# Shaping a minibinder for a rhodanese-like domain

The target is a rhodanese-like domain-containing protein from Elusimicrobia bacterium UBA7019, and the sequence shown may cover just one of its domains.

Target sequence: MVKEISAQDFVKLDKTKITIIDMREETEYSDSHFEGSINIPVSKFWAGIDSIPKGKAVYVFCNSGYFSEEMVILLEERGYDATNVLGGYKEIKNFMI

The site centres on a target helix that presents aromatic Tyr66 and Phe67, nonpolar Met71, Ile73 and Leu74, and acidic Glu69, Glu70 and Glu77. Neighbouring loops contribute Glu25, Val42, Ser43 and Asn63. The binder, an 81-residue helical minibinder, meets this surface with its helices 1 and 2.

Starting binder: SKRALIQRMLDRVRRTGDAKDVSKLLGGLLDFAETQEKISKEMREFISGVVDEVEKNYPGKISPEDRETIARVRALLEEKA

Co-folded model of the target and the binder:
Amino acid sequence: MVKEISAQDFVKLDKTKITIIDMREETEYSDSHFEGSINIPVSKFWAGIDSIPKGKAVYVFCNSGYFSEEMVILLEERGYDATNVLGGYKEIKNFMI
Amino acid sequence: SKRALIQRMLDRVRRTGDAKDVSKLLGGLLDFAETQEKISKEMREFISGVVDEVEKNYPGKISPEDRETIARVRALLEEKA
Repeated sequence: MVKEISAQDFVKLDKTKITIIDMREETEYSDSHFEGSINIPVSKFWAGIDSIPKGKAVYVFCNSGYFSEEMVILLEERGYDATNVLGGYKEIKNFMI
Repeated sequence: SKRALIQRMLDRVRRTGDAKDVSKLLGGLLDFAETQEKISKEMREFISGVVDEVEKNYPGKISPEDRETIARVRALLEEKA
């Protein structure tokens, strides 16, 4: 039901063709984050959703993937082409730099 | 808010009764509790209530790993009070 991608495959994607949403808290994002990602913390989701471009596939992650799965469901209900990055930032950071 | 997402996960458990959904809900509770420095009284009461409901209403859907998650969540609620 929820579209998923491994962190390993995710980091290989062309960043210019996708929108990347990091749903972790602002302090976590400021400490370290995946380059090119937009920070929309869960607490600010509805206020931030209008900033998400409609014309690009959206990839969403949080710390471990549980909350971002729920956010993919919400995004798809709003008409976005959304995919959850399995394992969240905890996995993504293993493939950065 | 994270409370609203936890509620959505709980609502799914209420609709499906599936062990997979129970495990996902408990994983989300653990992820929340681990990432907080302190957890408000209101939020601790909410999370405790969710765990109590899972144990009361879905005992056959709780794996040994889920049982460990529940114990860890409860310890974190005390630790981060």

Every structure here is a model, and every verdict on binding is computed from such models rather than measured. Each step makes mutations in the parent, the best binder so far, and is judged against it.

## Around the target's central helix

Problem: Is p.Gly27Arg + p.Asp31Glu harmful or helpful to the complex with the target?

Solution: Harmful, by prediction, so the parent stays. In binder helix 2, Gly27 grazes target Tyr66, while Asp31 hydrogen-bonds to target Asn63 and rests against Phe67. The variant cannot be placed reliably on the target. Longer side chains may crowd this close approach, but neither mutation can be singled out.

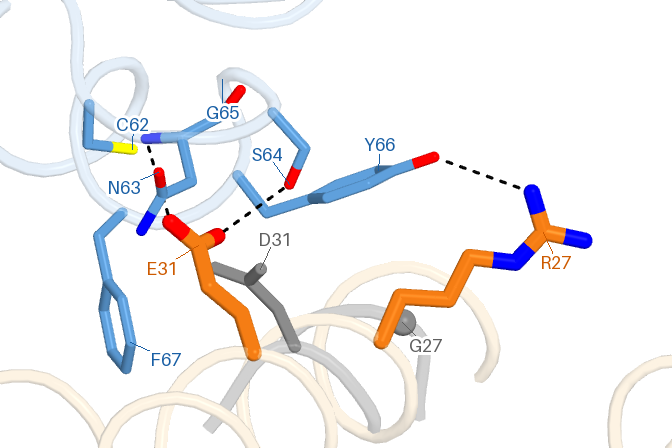
Binder p.Gly27Arg + p.Asp31Glu near target Asn63, Tyr66 and Phe67, with old side chains gray, new ones orange and target residues blue. Only one of the repeated predictions is pictured each time, with dashes for its possible hydrogen bonds; only those that persist from model to model count as bonds in the text.

Problem: What's the binding outcome of p.Met9Arg?

Solution: A predicted reduction, and the mutation is set aside. Met9, in binder helix 1, lies against target Glu70. Arginine offers the opposite charge to that glutamate, yet the model settles on no dependable arrangement, so contacts cannot explain the result.

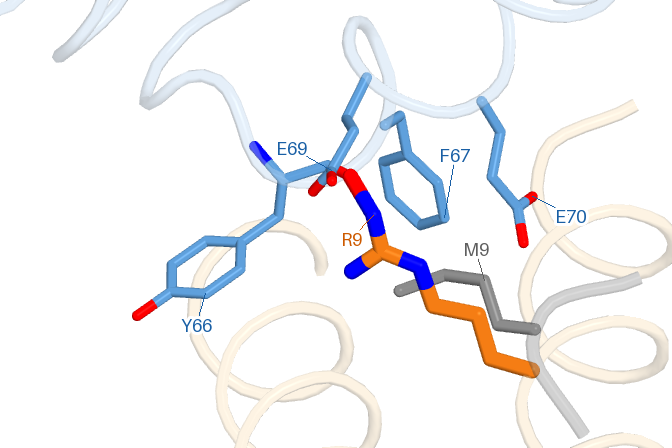
Binder p.Met9Arg beside target Glu69 and Glu70.

Problem: Would p.Lys2Trp + p.Gly28Leu hurt how this binder sticks to the target?

Solution: Yes, it's predicted to hurt, and the parent is retained. Lys2, at the start of binder helix 1, leans on target Val42 and Phe67. Gly28, in helix 2, only brushes target Tyr66 and Phe67. The variant's placement is uncertain; perhaps the broad tryptophan or the branched leucine fits poorly.

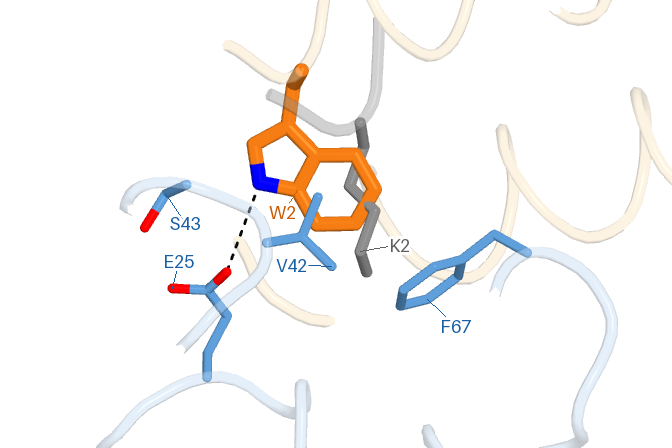
Binder p.Lys2Trp near target Glu25, Val42, Ser43 and Phe67.

## The start of helix 1 and the face of helix 2

Problem: Is p.Lys2Tyr + p.Gly28Met harmful or helpful to the complex?

Solution: Helpful in the model, and this variant becomes the parent. Binder Tyr2 keeps the lysine's contacts with target Val42 and Phe67, reaches Ser43, and both touches and hydrogen-bonds to Glu25. Binder Met28 settles against target Tyr66 and Phe67, plausibly because its flexible chain fills space that glycine leaves empty. The mutations share the credit.

The gain comes despite losses elsewhere: binder Leu5 leaves target Val42, binder Met9 loosens from target Glu70, and binder Asp31 gives up its hydrogen bond to target Asn63.

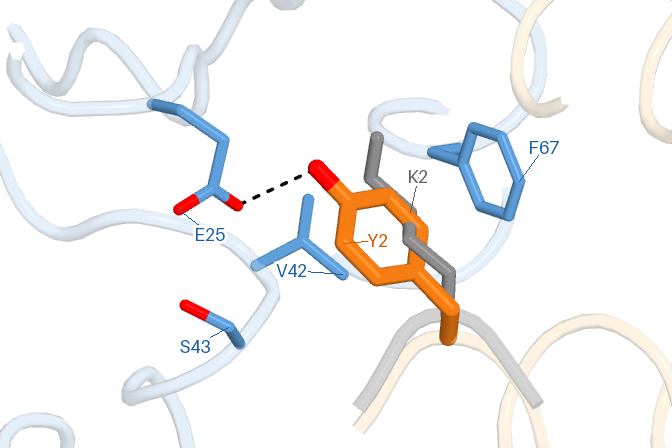
Binder p.Lys2Tyr among target Glu25, Val42, Ser43 and Phe67.

Problem: What's the binding outcome of p.Tyr2Phe + p.Ile6Val?

Solution: A large predicted reduction, so neither is kept. Phenylalanine lacks the hydroxyl that lets binder Tyr2 bond to target Glu25. Valine shortens binder Ile6, which rests on target Phe67 from helix 1. Both trimmings could matter, but the modelled complex is too uncertain to show how.

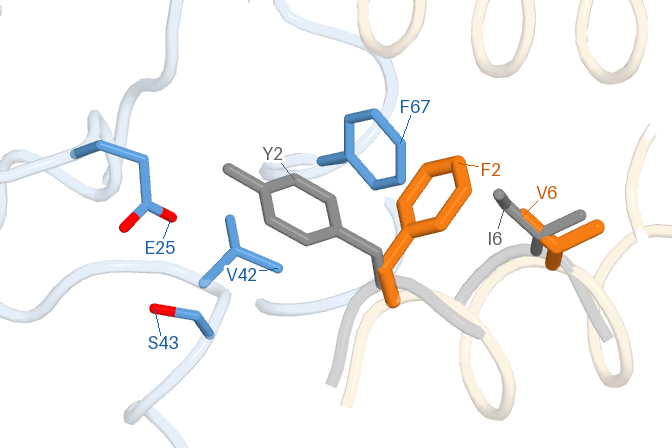
Binder p.Tyr2Phe + p.Ile6Val, laid onto the parent's pose, near target Glu25, Val42, Ser43 and Phe67.

Problem: Would p.Leu5Ile + p.Lys24Met hurt how the binder sticks?

Solution: Yes, the prediction is weaker binding, and the parent stands. In binder helix 1, Ile5 keeps leucine's contacts with target Phe67 and Met71 and adds Glu70 and Leu74. In helix 2, Lys24 lies along target Tyr66 and forms a salt bridge with Glu69, whereas Met24 touches target Val42 instead. Losing that charge pair may outweigh the extra packing, though the isoleucine could also be at fault.

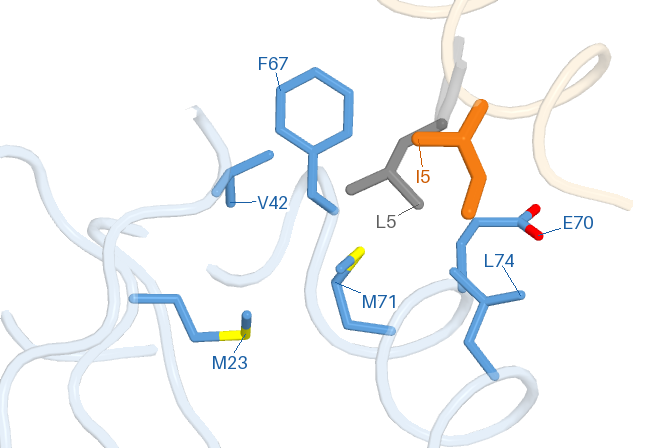
Binder p.Leu5Ile near target Phe67, Glu70, Met71 and Leu74.

## The target's glutamate cluster

Problem: Is p.Met9Arg harmful or helpful to the complex in the present parent?

Solution: Helpful, as modelled, and it is carried forward. Binder Met9 now only skims target Glu70, while Arg9 lies against it and forms salt bridges with Glu69 and Glu70. A long, positive side chain suits these adjacent acids. The same mutation is unfavourable in the starting binder, so its value depends on context; Tyr2 and Met28 may seat the helices where arginine can be used.

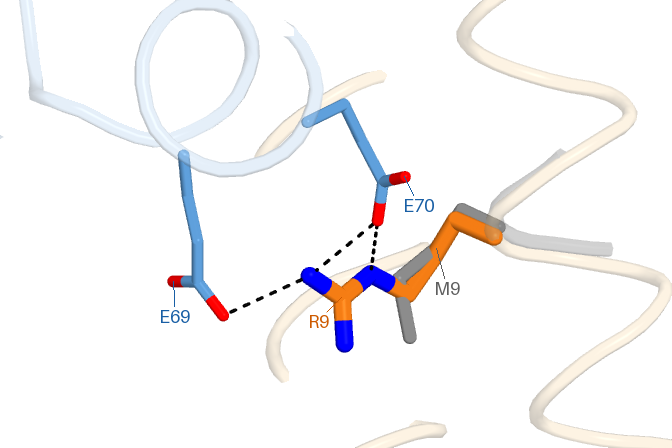
Binder p.Met9Arg facing target Glu69 and Glu70.

Problem: What's the binding outcome of p.Arg8Glu + p.Arg12Ser?

Solution: A steep reduction in predicted binding, and the pair is dropped. In binder helix 1, Arg8 forms salt bridges with target Glu70 and Glu77 and covers Leu74, while Arg12 also pairs with Glu70. Glu8 scarcely reaches that glutamate, and Ser12 has no lasting target contact. Binder Arg9 and Met28 also stop nestling against target Glu70. Trading positive charge for negative beside an acidic patch is the likely cost.

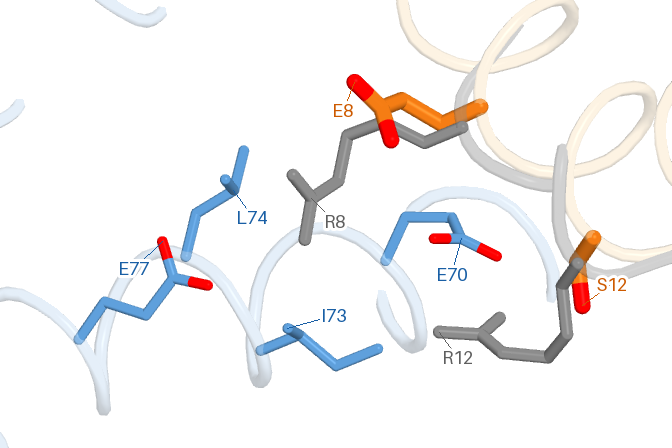
Binder p.Arg8Glu + p.Arg12Ser opposite target Glu70, Ile73, Leu74 and Glu77.

## The aromatic patch and its borders

Problem: Would p.Tyr2Phe + p.Phe32Met hurt how the binder sticks?

Solution: Yes, it's expected to hurt, so the parent remains. Binder Phe2 still sits among target Glu25, Val42 and Phe67 and adds Ser43, but cannot hydrogen-bond to Glu25. Met32, in binder helix 2, touches target Phe67 as Phe32 does. Binder Ser1 gains a backbone hydrogen bond with target Val42, while binder Asp31 slips off target Phe67. The missing hydroxyl, the missing ring at position 32, or both may account for the decline.

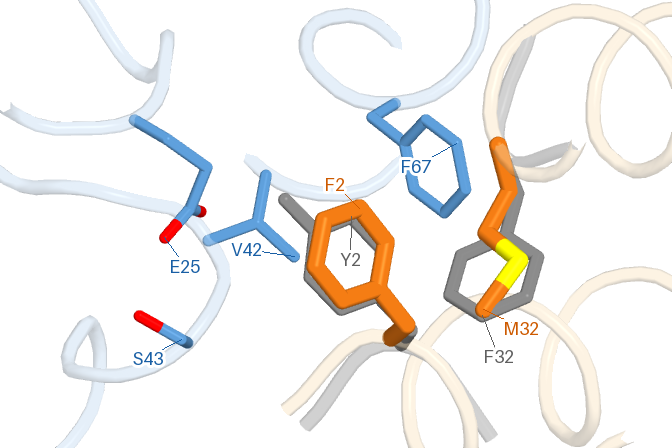
Binder p.Tyr2Phe + p.Phe32Met near target Glu25, Val42, Ser43 and Phe67.

Problem: Is p.Asp31Gly harmful or helpful to the complex?

Solution: Harmful, according to the model, and aspartate stays. Binder Asp31 rests against target Phe67, whereas glycine makes no sustained contact with the target. Removing the side chain probably uncovers part of the ring, and glycine may also make helix 2 less stable.

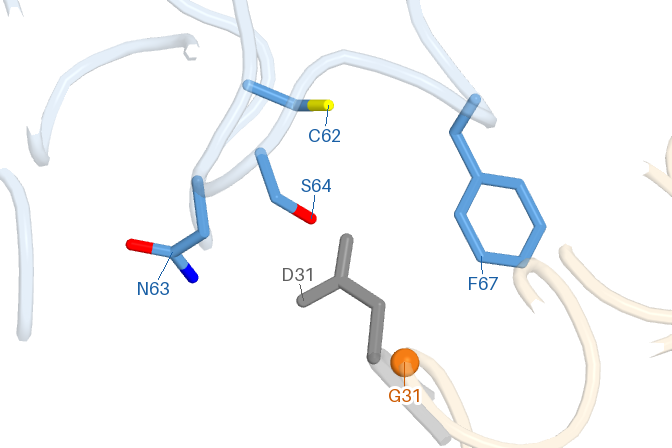
Binder p.Asp31Gly near target Asn63 and Phe67.

Problem: What's the binding outcome of p.Arg9Ile + p.Met28Leu?

Solution: A large computed reduction, leaving the parent unchanged. Isoleucine cannot reproduce binder Arg9's salt bridges with target Glu69 and Glu70. Leucine is shorter and more branched than binder Met28, which spreads across target Tyr66, Phe67 and Glu70. No trustworthy complex emerges, as with the earlier variant carrying Leu28. That casts suspicion on leucine here, although it has a companion mutation each time.

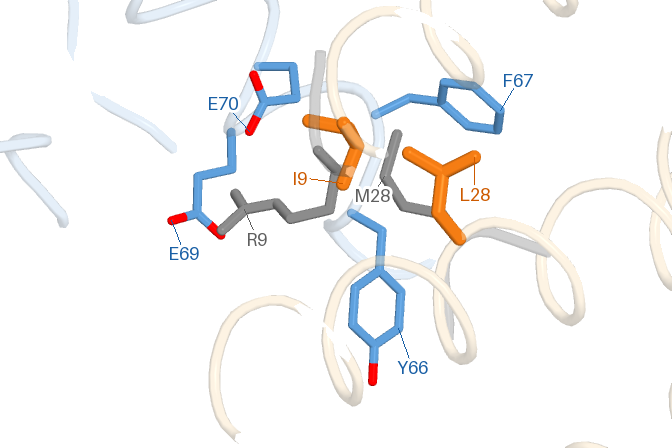
Binder p.Arg9Ile + p.Met28Leu near target Tyr66, Phe67, Glu69 and Glu70.

Problem: Would p.Arg8Glu + p.Phe32Met hurt how the binder sticks?

Solution: Yes, it's predicted to hurt badly, and both are discarded. Binder Met32 preserves contact with target Phe67. Binder Glu8 loses arginine's salt bridges with target Glu70 and Glu77 and its hold on Leu74, retaining only a glancing touch on Glu70. Both variants with Glu8 fall sharply, which points to the charge reversal without isolating it.

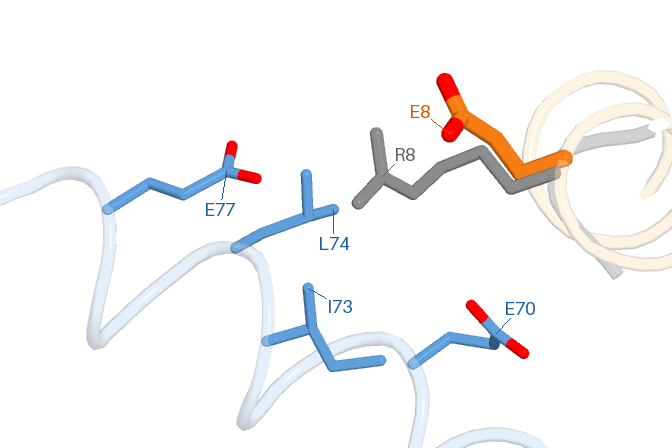
Binder p.Arg8Glu opposite target Glu70, Leu74 and Glu77.

## The rim of the interface and beyond

Problem: Is p.Arg12Lys + p.Ala19Pro harmful or helpful to the complex?

Solution: Helpful, by prediction, and the variant takes over as parent. Binder Lys12 gives up arginine's salt bridge with target Glu70, and position 19 has no regular target contact as alanine or proline. Binder Arg8 also loses target Glu77, binder Met28 leaves target Glu70, and binder Asp31 leaves target Phe67. The contacts do not explain the gain. Proline near the start of helix 2 might steady the binder's own shape.

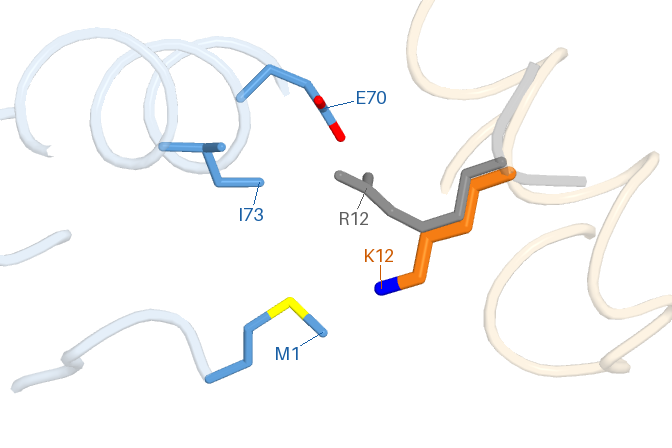
Binder p.Arg12Lys near target Glu70 and Ile73.

Problem: What's the binding outcome of p.Tyr2Glu + p.Lys12Tyr?

Solution: A marked predicted reduction, so the parent is kept. Binder Glu2 still touches target Val42 and Phe67, but puts a negative charge beside Glu25 where tyrosine offers a hydrogen bond. Binder Tyr12 merely grazes target Ile73 and removes the lysine's positive charge.

Elsewhere, binder Arg8 switches from target Glu70 to Glu77, and binder Lys24 lifts off target Tyr66. Binder Met28 and Asp31 regain target Glu70 and Phe67, respectively. Repulsion at position 2 plausibly contributes to the fall.

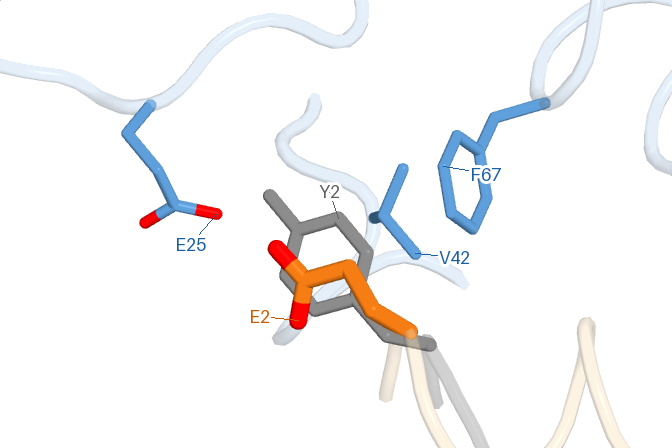
Binder p.Tyr2Glu beside target Glu25, Val42 and Phe67.

Problem: Would p.Arg74Lys hurt how the binder sticks?

Solution: No, the model suggests no real effect, and the parent keeps its arginine. Binder position 74 lies in helix 4, where neither side chain engages the target. A swap that preserves charge away from the interface would be expected to change little.

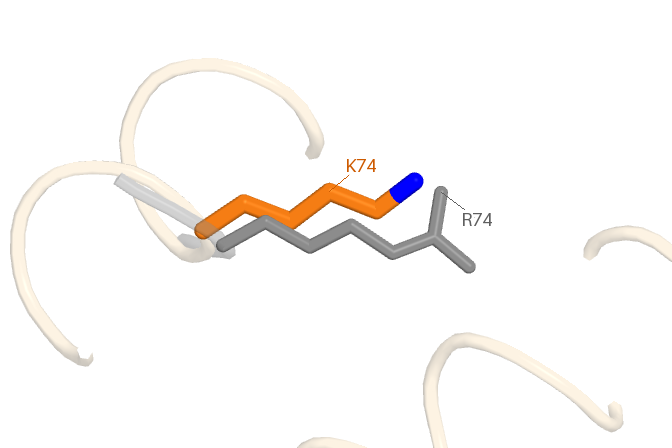
Binder p.Arg74Lys, with no target residue close enough to draw.

Problem: Is p.Glu79Arg + p.Ala81Ser harmful or helpful to the complex?

Solution: Helpful in the prediction, and both pass into the new parent. Binder position 79 is in helix 4 and position 81 ends the chain, and neither holds a target contact before or after. At the interface, binder Asp31 returns to target Phe67 and binder Thr35 meets target Glu28. The effect appears indirect. A more positive binder might suit this acidic site, but the cause is unclear.

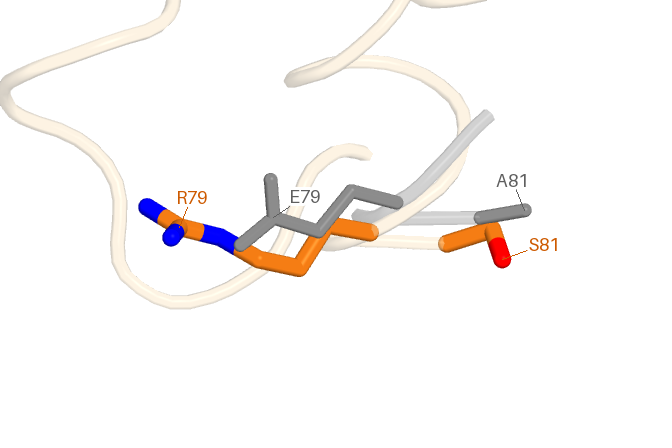
Binder p.Glu79Arg + p.Ala81Ser, with no target residue near enough to show.

Problem: What's the binding outcome of p.Arg9Met + p.Lys24Gly?

Solution: A large modelled reduction, and neither is adopted. Binder Met9 only brushes target Glu70, losing arginine's salt bridges with Glu69 and Glu70. Binder Gly24 hardly reaches target Tyr66, whereas lysine lies along Tyr66 and Glu69 and pairs with the latter's charge. Binder Thr35 also parts from target Glu28. Leaving target Glu69 without its positive partners probably explains much of the drop.

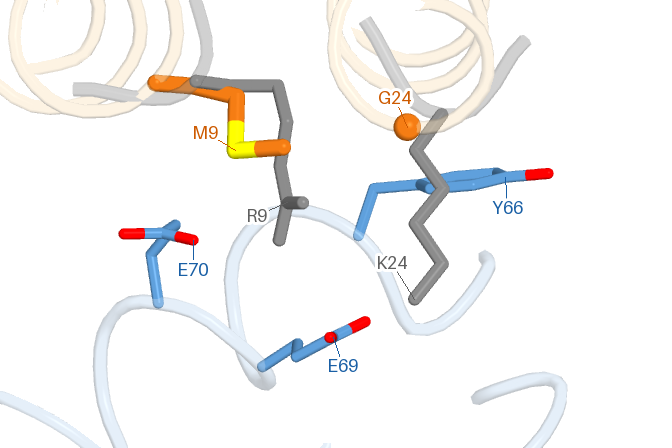
Binder p.Arg9Met + p.Lys24Gly near target Tyr66, Glu69 and Glu70.

## The whole interface

The best design overall carries p.Lys2Tyr + p.Met9Arg + p.Arg12Lys + p.Ala19Pro + p.Gly28Met + p.Glu79Arg + p.Ala81Ser. It is predicted to bind far better than the starting binder, and its interface is modelled with confidence.

Final binder: SYRALIQRRLDKVRRTGDPKDVSKLLGMLLDFAETQEKISKEMREFISGVVDEVEKNYPGKISPEDRETIARVRALLERKS

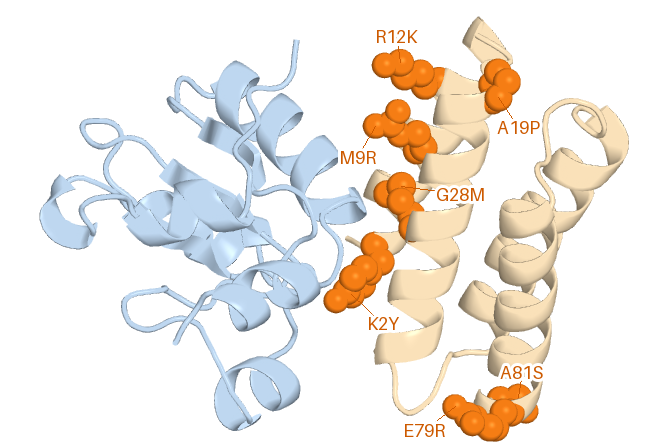
The final complex, with the target pale blue, the binder pale orange and side chains that differ from the start as orange spheres.

## What this target wants from a binder

The predictions favor a close, largely nonpolar cover over target Phe67, supplied by binder Tyr2, Leu5, Ile6, Met28 and Phe32, with Asp31 alongside. At position 2 they prefer tyrosine, whose ring meets target Val42 and Phe67 while it hydrogen-bonds to Glu25. At position 28 they prefer flexible methionine, which also reaches target Tyr66.

Beside this patch, they favor long, positive side chains. Binder Arg8 pairs with target Glu70 and covers Leu74, binder Lys24 pairs with target Glu69, and binder Arg9 bridges those glutamates, a benefit seen only with Tyr2 and Met28 in place. At the edge, binder Glu34 pairs with target Lys90 and binder Thr35 touches target Glu28, though neither position is tested by mutation. Position 12 need not keep its salt bridge.

The predictions disfavor glycine at binder position 31. With less certainty, because these mutations come in pairs, they also argue against acids at positions 2 and 8, phenylalanine or tryptophan at 2, leucine at 28, methionine at 32, and giving up the positive charges at 9 and 24.